# Supplementary note: an antibody Fv against a helix-turn-helix protein

## The starting design and how it sits

The target was a helix-turn-helix protein from an unclassified *Pelotomaculum*; the sequence may be one domain of it. Proteins with this fold commonly bind DNA. The binder was an antibody Fv, with chains marked H: (heavy) and L: (light). Residues are numbered sequentially along each chain shown, not by an antibody scheme.

Target sequence: MTVIELCRRAKGLSGVQLAKNLNLSRVVVSKIETGHKTWPRLRRDVSEALGVNEDVLFDETGRARVVPESELLKLLITKVN

Starting design: VH: EVQLVESGGGLVQPGGSLRLSCAASGFTISDYAMHWVRQAPGKGLEWVASISPSGGTTSYADSVKGRFTISADTSKNTAYLQMNSLRAEDTAVYYCARDLVKNFPGVGIFDYWGQGTLVTVSS VL: DIQMTQSPSSLSASVGDRVTITCRASQSTSNILAWYQQKPGKAPKLLIYSDDVLQSGVPSRFSGSRSGTDFTLTISSLQPEDFATYYCQQSSITRTGPTFGQGTKVEIK

Predicted starting complex, target first:
Amino acid sequence: MTVIELCRRAKGLSGVQLAKNLNLSRVVVSKIETGHKTWPRLRRDVSEALGVNEDVLFDETGRARVVPESELLKLLITKVN
Amino acid sequence: EVQLVESGGGLVQPGGSLRLSCAASGFTISDYAMHWVRQAPGKGLEWVASISPSGGTTSYADSVKGRFTISADTSKNTAYLQMNSLRAEDTAVYYCARDLVKNFPGVGIFDYWGQGTLVTVSS
Amino acid sequence: DIQMTQSPSSLSASVGDRVTITCRASQSTSNILAWYQQKPGKAPKLLIYSDDVLQSGVPSRFSGSRSGTDFTLTISSLQPEDFATYYCQQSSITRTGPTFGQGTKVEIK
């Protein structure tokens, strides 16, 4: 499970609800969450919608980051949010 | 300094109600998920309920669903646990705890705990 | 749900001993792992989170590790203040309800 999906679920948001918040289709949100390449404005919008820094959500290639939850907690503590 | 102070515990008959309070100081309660964890006498720890920052989402253990309600009042910097339809098995020390991560719905790891308040449910 | 089974339930040790407490998950998990210390009449105190990260103010003689479904708390040289009950915990960001192990009481031999 990607960090984006983990954070979305932690906020109690469905994929449809996140899509609505981002003004995107549910299919596009599914592609973002499953590691398809993204662009800078989209990454900022996802970061703002989830309240989580971009570099926690996305890797250096602009794809959804995948880490175990224990490693995600380390990232959340290390990054000023 | 971060402090959590629980109050409202006591002796109650089965089927009764109590409201527990958790007064927070040294931080703003709406910045953190807040939790209730209980411990029956001589027993281990059991998570009871959680509320996300600013109260958007609540969750409950199956053993208390429909009977307990967690809430927070940001103007008083206080979290609450309303306990209804109390049973003997609800007898425990109830701890209020702060989630480790600021401005996040909650990771379920508790960095600060109150001293606890004893609830005794006895017929 | 993931159940956490601690072993041993209790142990007796002397000051200076190396103490190891094991917590086993009922199934493989990438969930968050933490360890708490509780002294009689007191609230639990967070020692370790994310398998191996010491909470601020926790002495370096405490360490944690994960191997498969086994999670270990080690006290390298037991001190008088370390006689307490220790709890492991798992938690998931997306699942309701962290679960705790049943506890391990560390007593003076």

Both the structures and the binding outcomes described here were computed from models of the two partners in complex; none was measured.

In the starting model, CDR-H3 lay against a largely greasy face of the target. H:Leu100 sat on target Leu73 and Ile77, H:Phe104 on target Cys7, Ala10, Val52 and Leu76, H:Pro105 on target Ala10 and Lys11, and H:Val107 on target Leu73. The light chain covered the neighbouring stretch around target Glu69 and Ser70. There L:Ser92 hydrogen-bonded to target Glu69, L:Asp52 formed a salt bridge with target Lys74, and L:Ile93 packed on target Ala10, Glu69 and Leu72. Each step below was compared with the parent, meaning the best design up to that point.

## The CDR-H3 tip and its light-chain neighbour

The first step combined H:Phe104Ile + H:Pro105Leu + L:Ser92Leu. Together they were predicted to be strongly deleterious, and the parent was kept. In the parent, H:Phe104 and H:Pro105 both packed on the target, while L:Ser92 supplied a hydrogen bond to target Glu69. Leucine has no side-chain group to replace that bond, which may have contributed. The model gave no dependable placement for the new residues, and the three effects cannot be separated.

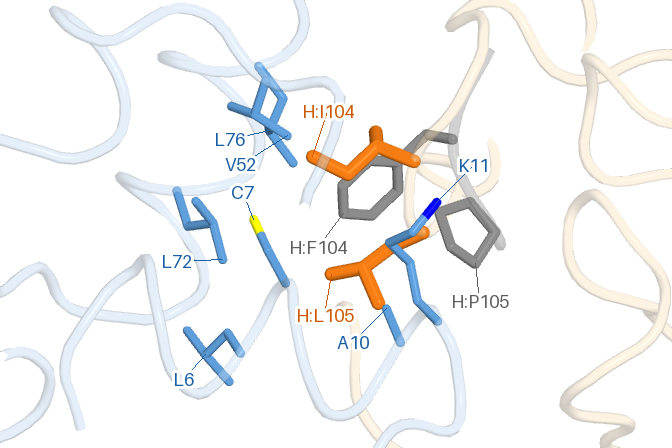
Close-up of H:Phe104Ile + H:Pro105Leu, with the old side chains in gray, the new ones in orange and target residues including Cys7, Ala10, Lys11, Val52 and Leu76 in blue. Dashes in these pictures mark polar contacts in a single prediction; the discussion ignores those that don't recur across predictions.

The next step made H:Phe104Gln alone. Predicted binding was weaker, so the parent stayed. The phenylalanine had rested on target Cys7, Ala10, Val52 and Leu76. Glutamine is polar and lacks the aromatic ring, so it probably suited this greasy patch less well, although its own position was not modelled with confidence.

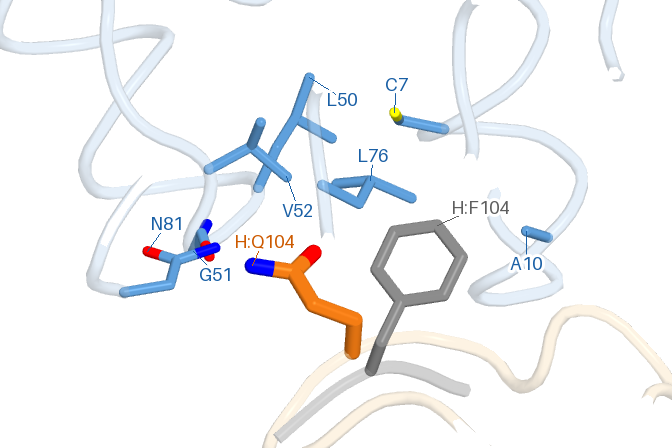
Close-up of H:Phe104Gln laid onto the earlier design's pose, near target Cys7, Ala10, Val52 and Leu76.

## Light-chain loops near target Glu69

In CDR-L1, the mutation was L:Asn31Met. It was expected to reduce affinity and was not carried forward. The asparagine had only grazed target Glu69 and Ser70, and methionine's placement was uncertain, so the contacts do not explain the loss.

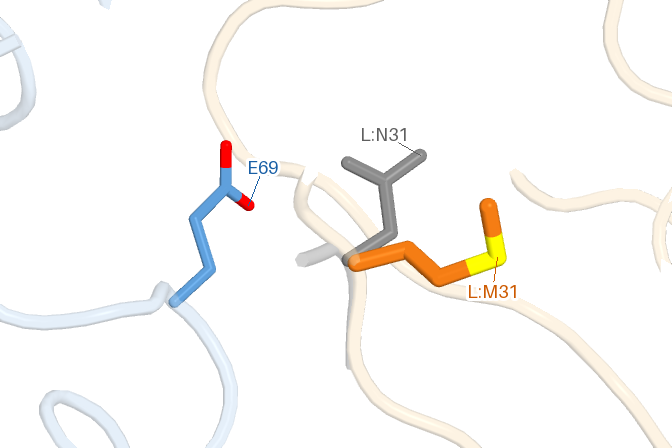
Close-up of L:Asn31Met laid onto the earlier design's pose, near target Glu69.

In CDR-L3, L:Ser91Arg was tried. This single change was predicted to be strongly deleterious, leaving the parent in place. The original serine made only slight contact with target Glu69. Arginine carries a charge opposite to that glutamate, yet it is far bulkier than serine, and its size may have been the problem. No reliable arrangement emerged for it.

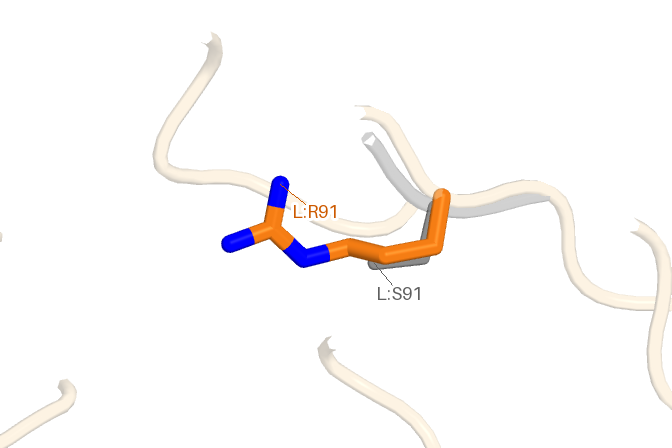
Close-up of L:Ser91Arg laid onto the earlier design's pose, with no target residue close enough to be drawn.

## CDR-H3 and the light chain in turn

Back in CDR-H3, the mutation was H:Leu100Asp. It was expected to hurt binding, and the parent was unchanged. Leucine had packed on target Leu73 and Ile77, both hydrophobic. Aspartate would bring a negative charge to that spot, a likely reason for the loss, though the model left its contacts unresolved.

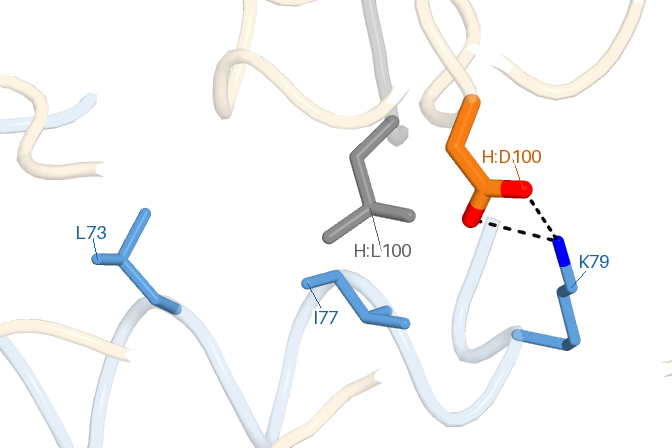
Close-up of H:Leu100Asp, near target Leu73, Ile77 and Lys79.

Three light-chain mutations came next: L:Ser30Asp + L:Thr94Ile + L:Pro98Ala. The set was predicted to be beneficial and became the new parent. At position 94, threonine had packed on target Leu6 and Arg9; isoleucine kept both contacts and added target Met1, plausibly because it is more hydrophobic. L:Asp30 still packed on target Pro68 but no longer showed the backbone-to-backbone hydrogen bonds that L:Ser30 had made with target Glu69 and Ser70. Position 98 had no steady target contact before or after. The gain belongs to the set, since no member was tested alone.

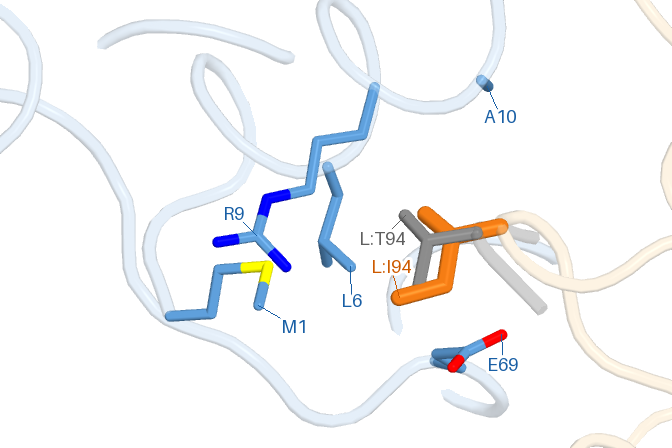
Close-up of L:Thr94Ile, near target Met1, Leu6, Arg9, Ala10 and Glu69.

On this parent, H:Leu100Ala + H:Ile109Gly + L:Ser92Arg were made together. Predicted binding was much weaker, and none was kept. H:Leu100 had packed on target Leu73 and Ile77, H:Ile109 had lightly touched target Leu73, and L:Ser92 had hydrogen-bonded to target Glu69. Alanine and glycine are smaller and offer less hydrophobic surface, which may account for part of the loss. The new contacts were not resolved, nor can the blame be divided.

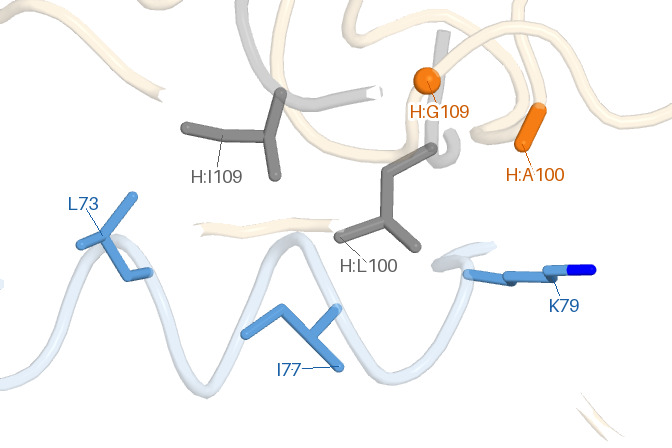
Close-up of H:Leu100Ala + H:Ile109Gly, near target Leu73, Ile77 and Lys79.

The following step joined H:Leu100Tyr + H:Val107Tyr + L:Asn31Thr. The modelled interface deteriorated, and the parent was retained. H:Tyr100 kept target Ile77 but lost Leu73. H:Tyr107 gained contacts, packing on target Leu72, Leu73 and Leu76 and hydrogen-bonding to the backbone of Glu69 and Leu73. L:Thr31 lost the backbone hydrogen bond that L:Asn31 had made to target Ser70. The losses at H:100 and L:31 may have outweighed the gains, but the step does not isolate any one mutation.

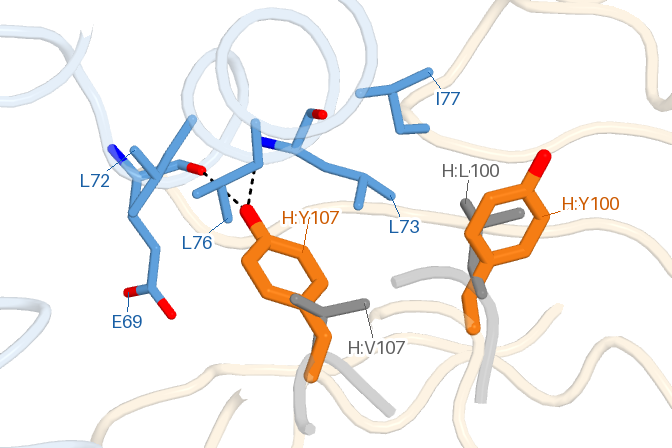
Close-up of H:Leu100Tyr + H:Val107Tyr, near target Glu69, Leu72, Leu73, Leu76 and Ile77.

Another triple was H:Pro105Trp + L:Tyr49Gly + L:Ile93Arg. It was predicted to be strongly deleterious, so the parent stood. Before the change, H:Pro105 packed on target Ala10 and Lys11, framework residue L:Tyr49 on target Leu73, and L:Ile93 on target Glu69 and Leu72. Glycine has no side chain with which to replace the tyrosine's packing, one plausible cause among three. The replacements had no trustworthy modelled contacts.

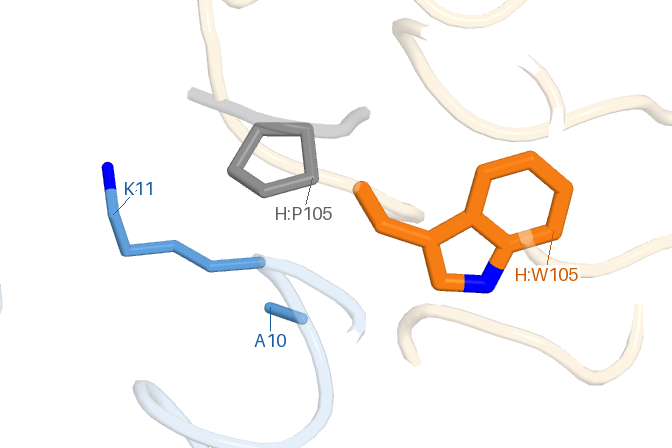
Close-up of H:Pro105Trp, near target Ala10 and Lys11.

H:Phe104Ile was then tested by itself. It was expected to reduce affinity greatly, and the parent remained. The phenylalanine now packed on target Cys7, Val52 and Leu76. Isoleucine is also hydrophobic, so greasiness alone seems not to be enough here; the larger aromatic ring probably matters. Isoleucine's own contacts were not confidently modelled.

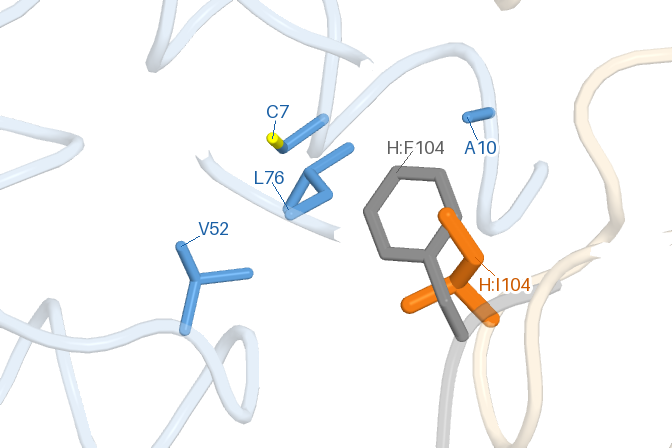
Close-up of H:Phe104Ile, near target Cys7, Ala10, Val52 and Leu76.

## CDR-L2 and its surroundings

The light chain next took L:Asn31Trp + L:Ser50Ile + L:Ile94Val. As a group they were predicted to be strongly deleterious and were dropped. L:Ser50 had used its side chain to hydrogen-bond to the backbone of target Ser70, an interaction isoleucine's side chain cannot make. That may be one cause, but tryptophan at 31 and the shorter valine at 94 changed at the same time, and none of the three was placed reliably.

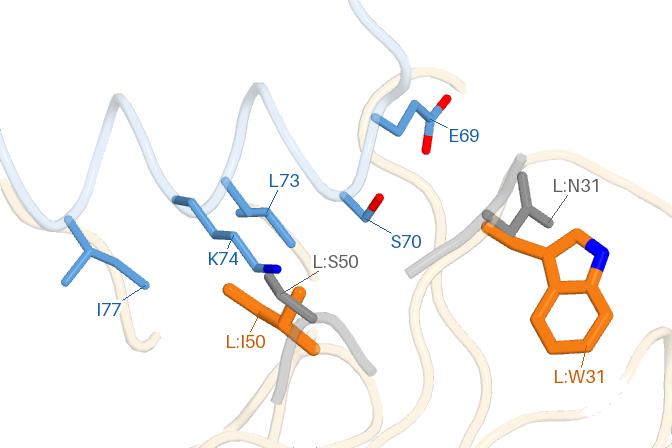
Close-up of L:Asn31Trp + L:Ser50Ile, near target Glu69, Ser70, Leu73, Lys74 and Ile77.

L:Asp51Tyr was made alone. The mutation was expected to enhance affinity and was carried into the new parent. Aspartate had only brushed target Ser70, whereas tyrosine packed on it. The larger side chain probably offered more contact surface.

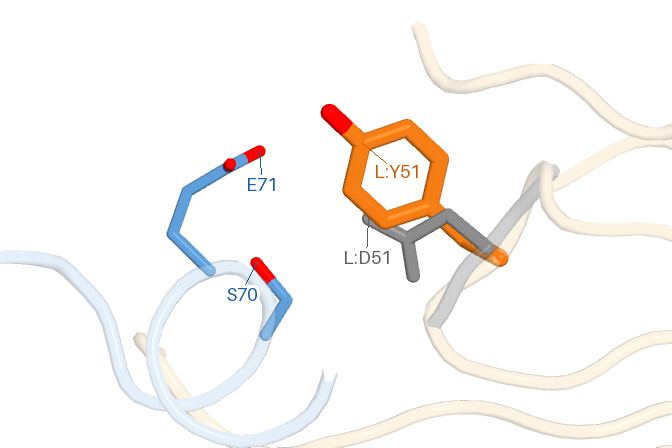
Close-up of L:Asp51Tyr, near target Ser70 and Glu71.

A further combination was H:Tyr112Ser + L:Ile32Phe + L:Tyr51Asp, the last restoring the original residue. The modelled interface deteriorated greatly, and the parent was kept. L:Asp51 lost the packing on target Ser70, while L:Phe32 kept target Glu69 and Leu73 and added Ser70. H:Tyr112 had no steady target contact in either form. Losing the tyrosine at L:51 fits the decline, but cannot be shown to be its sole cause.

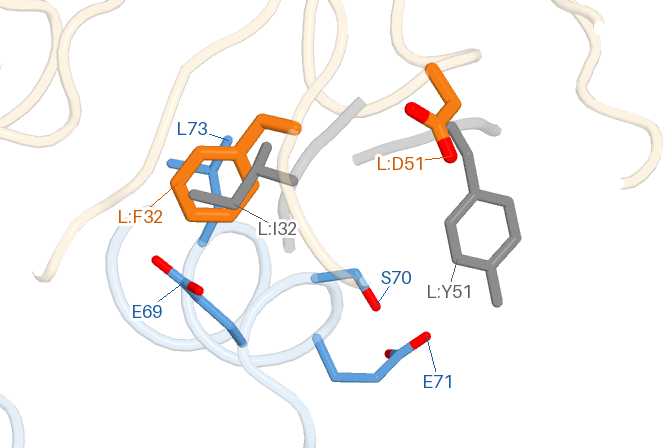
Close-up of L:Ile32Phe + L:Tyr51Asp, near target Glu69, Ser70, Glu71 and Leu73.

## CDR-L3 and CDR-L1 around target Glu69

L:Ile93Phe was a single mutation. Predicted binding was weaker, and the parent did not change. Phenylalanine kept the backbone hydrogen bond to target Glu69 and packed more widely, on target Leu6, Glu69, Leu72, Leu73 and Leu76. Elsewhere, L:Ser50 lost its packing on target Ser70. The contacts at position 93 do not explain the result.

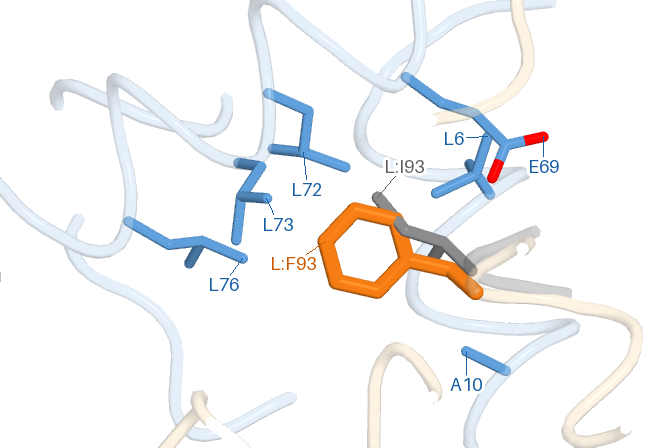
Close-up of L:Ile93Phe, near target Leu6, Glu69, Leu72, Leu73 and Leu76.

At CDR-L1, L:Asn31Leu was made. It was predicted to be beneficial and joined the parent. Leucine itself only skimmed target Ser70. Its neighbour L:Asp30 now packed on target Glu69 and hydrogen-bonded to that residue's backbone through its side chain, but lost a backbone-to-backbone bond and brought two negative charges close together. These mixed changes leave the gain largely unexplained.

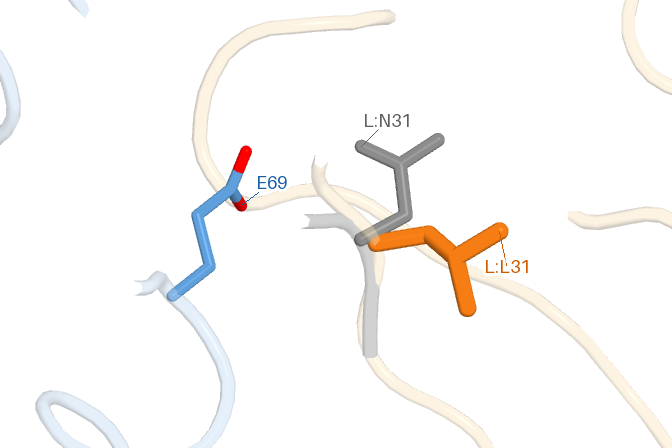
Close-up of L:Asn31Leu, near target Glu69.

## CDR-H3 with the light-chain framework and CDR-L3

H:Phe104Gln + L:Tyr49His + L:Ile94Val were tried together. They were expected to hurt binding severely, and the parent was kept. H:Gln104 hydrogen-bonded to the backbone of target Gly51 and packed on Val52 and Val80, but lost Cys7 and Leu76. L:His49 kept its packing on target Leu73 and Ile77, while L:Val94 lost Met1. The reduced hydrophobic contact at H:104 and L:94 is a plausible reason, with their shares unknown.

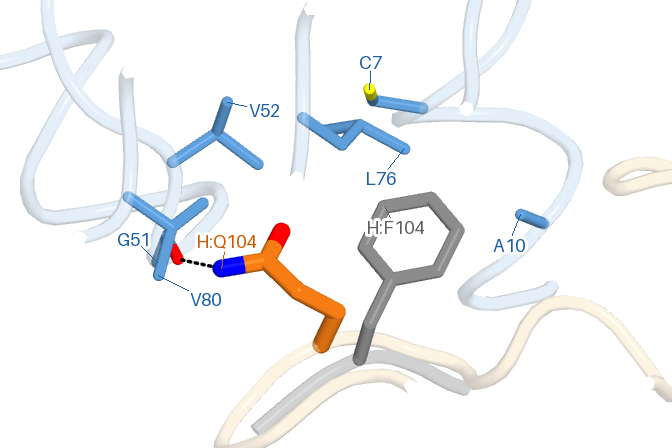
Close-up of H:Phe104Gln, near target Cys7, Ala10, Gly51, Val52, Leu76 and Val80.

The best design overall was therefore the starting Fv with L:Ser30Asp, L:Asn31Leu, L:Asp51Tyr, L:Thr94Ile and L:Pro98Ala. Its predicted binding was far stronger than the start's, with moderate confidence in the modelled interface.

Best design: VH: EVQLVESGGGLVQPGGSLRLSCAASGFTISDYAMHWVRQAPGKGLEWVASISPSGGTTSYADSVKGRFTISADTSKNTAYLQMNSLRAEDTAVYYCARDLVKNFPGVGIFDYWGQGTLVTVSS VL: DIQMTQSPSSLSASVGDRVTITCRASQSTDLILAWYQQKPGKAPKLLIYSYDVLQSGVPSRFSGSRSGTDFTLTISSLQPEDFATYYCQQSSIIRTGATFGQGTKVEIK

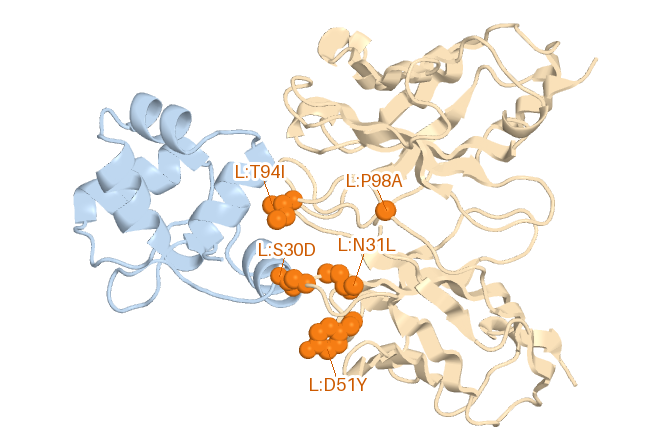
The whole final complex, with the target in pale blue, the binder in pale orange and the side chains that differ from the start as orange spheres.

## What this target wants from a binder

The predictions favored a hydrophobic CDR-H3 against the target's greasy helical face. Phenylalanine at H:104 was the clearest requirement: isoleucine and glutamine were each expected to hurt when tested alone. At H:100, leucine suited target Leu73 and Ile77, and aspartate alone was unfavorable; alanine and tyrosine also appeared in losing sets, though never in isolation. Proline at H:105 and valine at H:107 were best left alone, on the weaker evidence of combined steps.

Around target Glu69 and Ser70, the light chain needed a mixture of side chains. Tyrosine at L:51 was favored for its added packing. Small, polar serines at L:50 and L:92 supplied hydrogen bonds, and their replacements appeared only in losing sets. Serine was also preferred at L:91, where arginine was strongly unfavorable. Isoleucine at L:93 was favored over phenylalanine, a reminder that more contacts need not mean stronger predicted binding. Isoleucine at L:94 was supported only by combined steps, as was aspartate at L:30, whose closeness to target Glu69 remains a possible weakness.

Position L:31 calls for caution. Leucine was predicted to help in a later parent, while methionine was predicted to hurt in the starting design, and the contacts explain neither. Overall, the predictions favored keeping the hydrophobic CDR-H3 core, preserving the light chain's polar contacts, and avoiding charge at H:100 or bulk at L:91.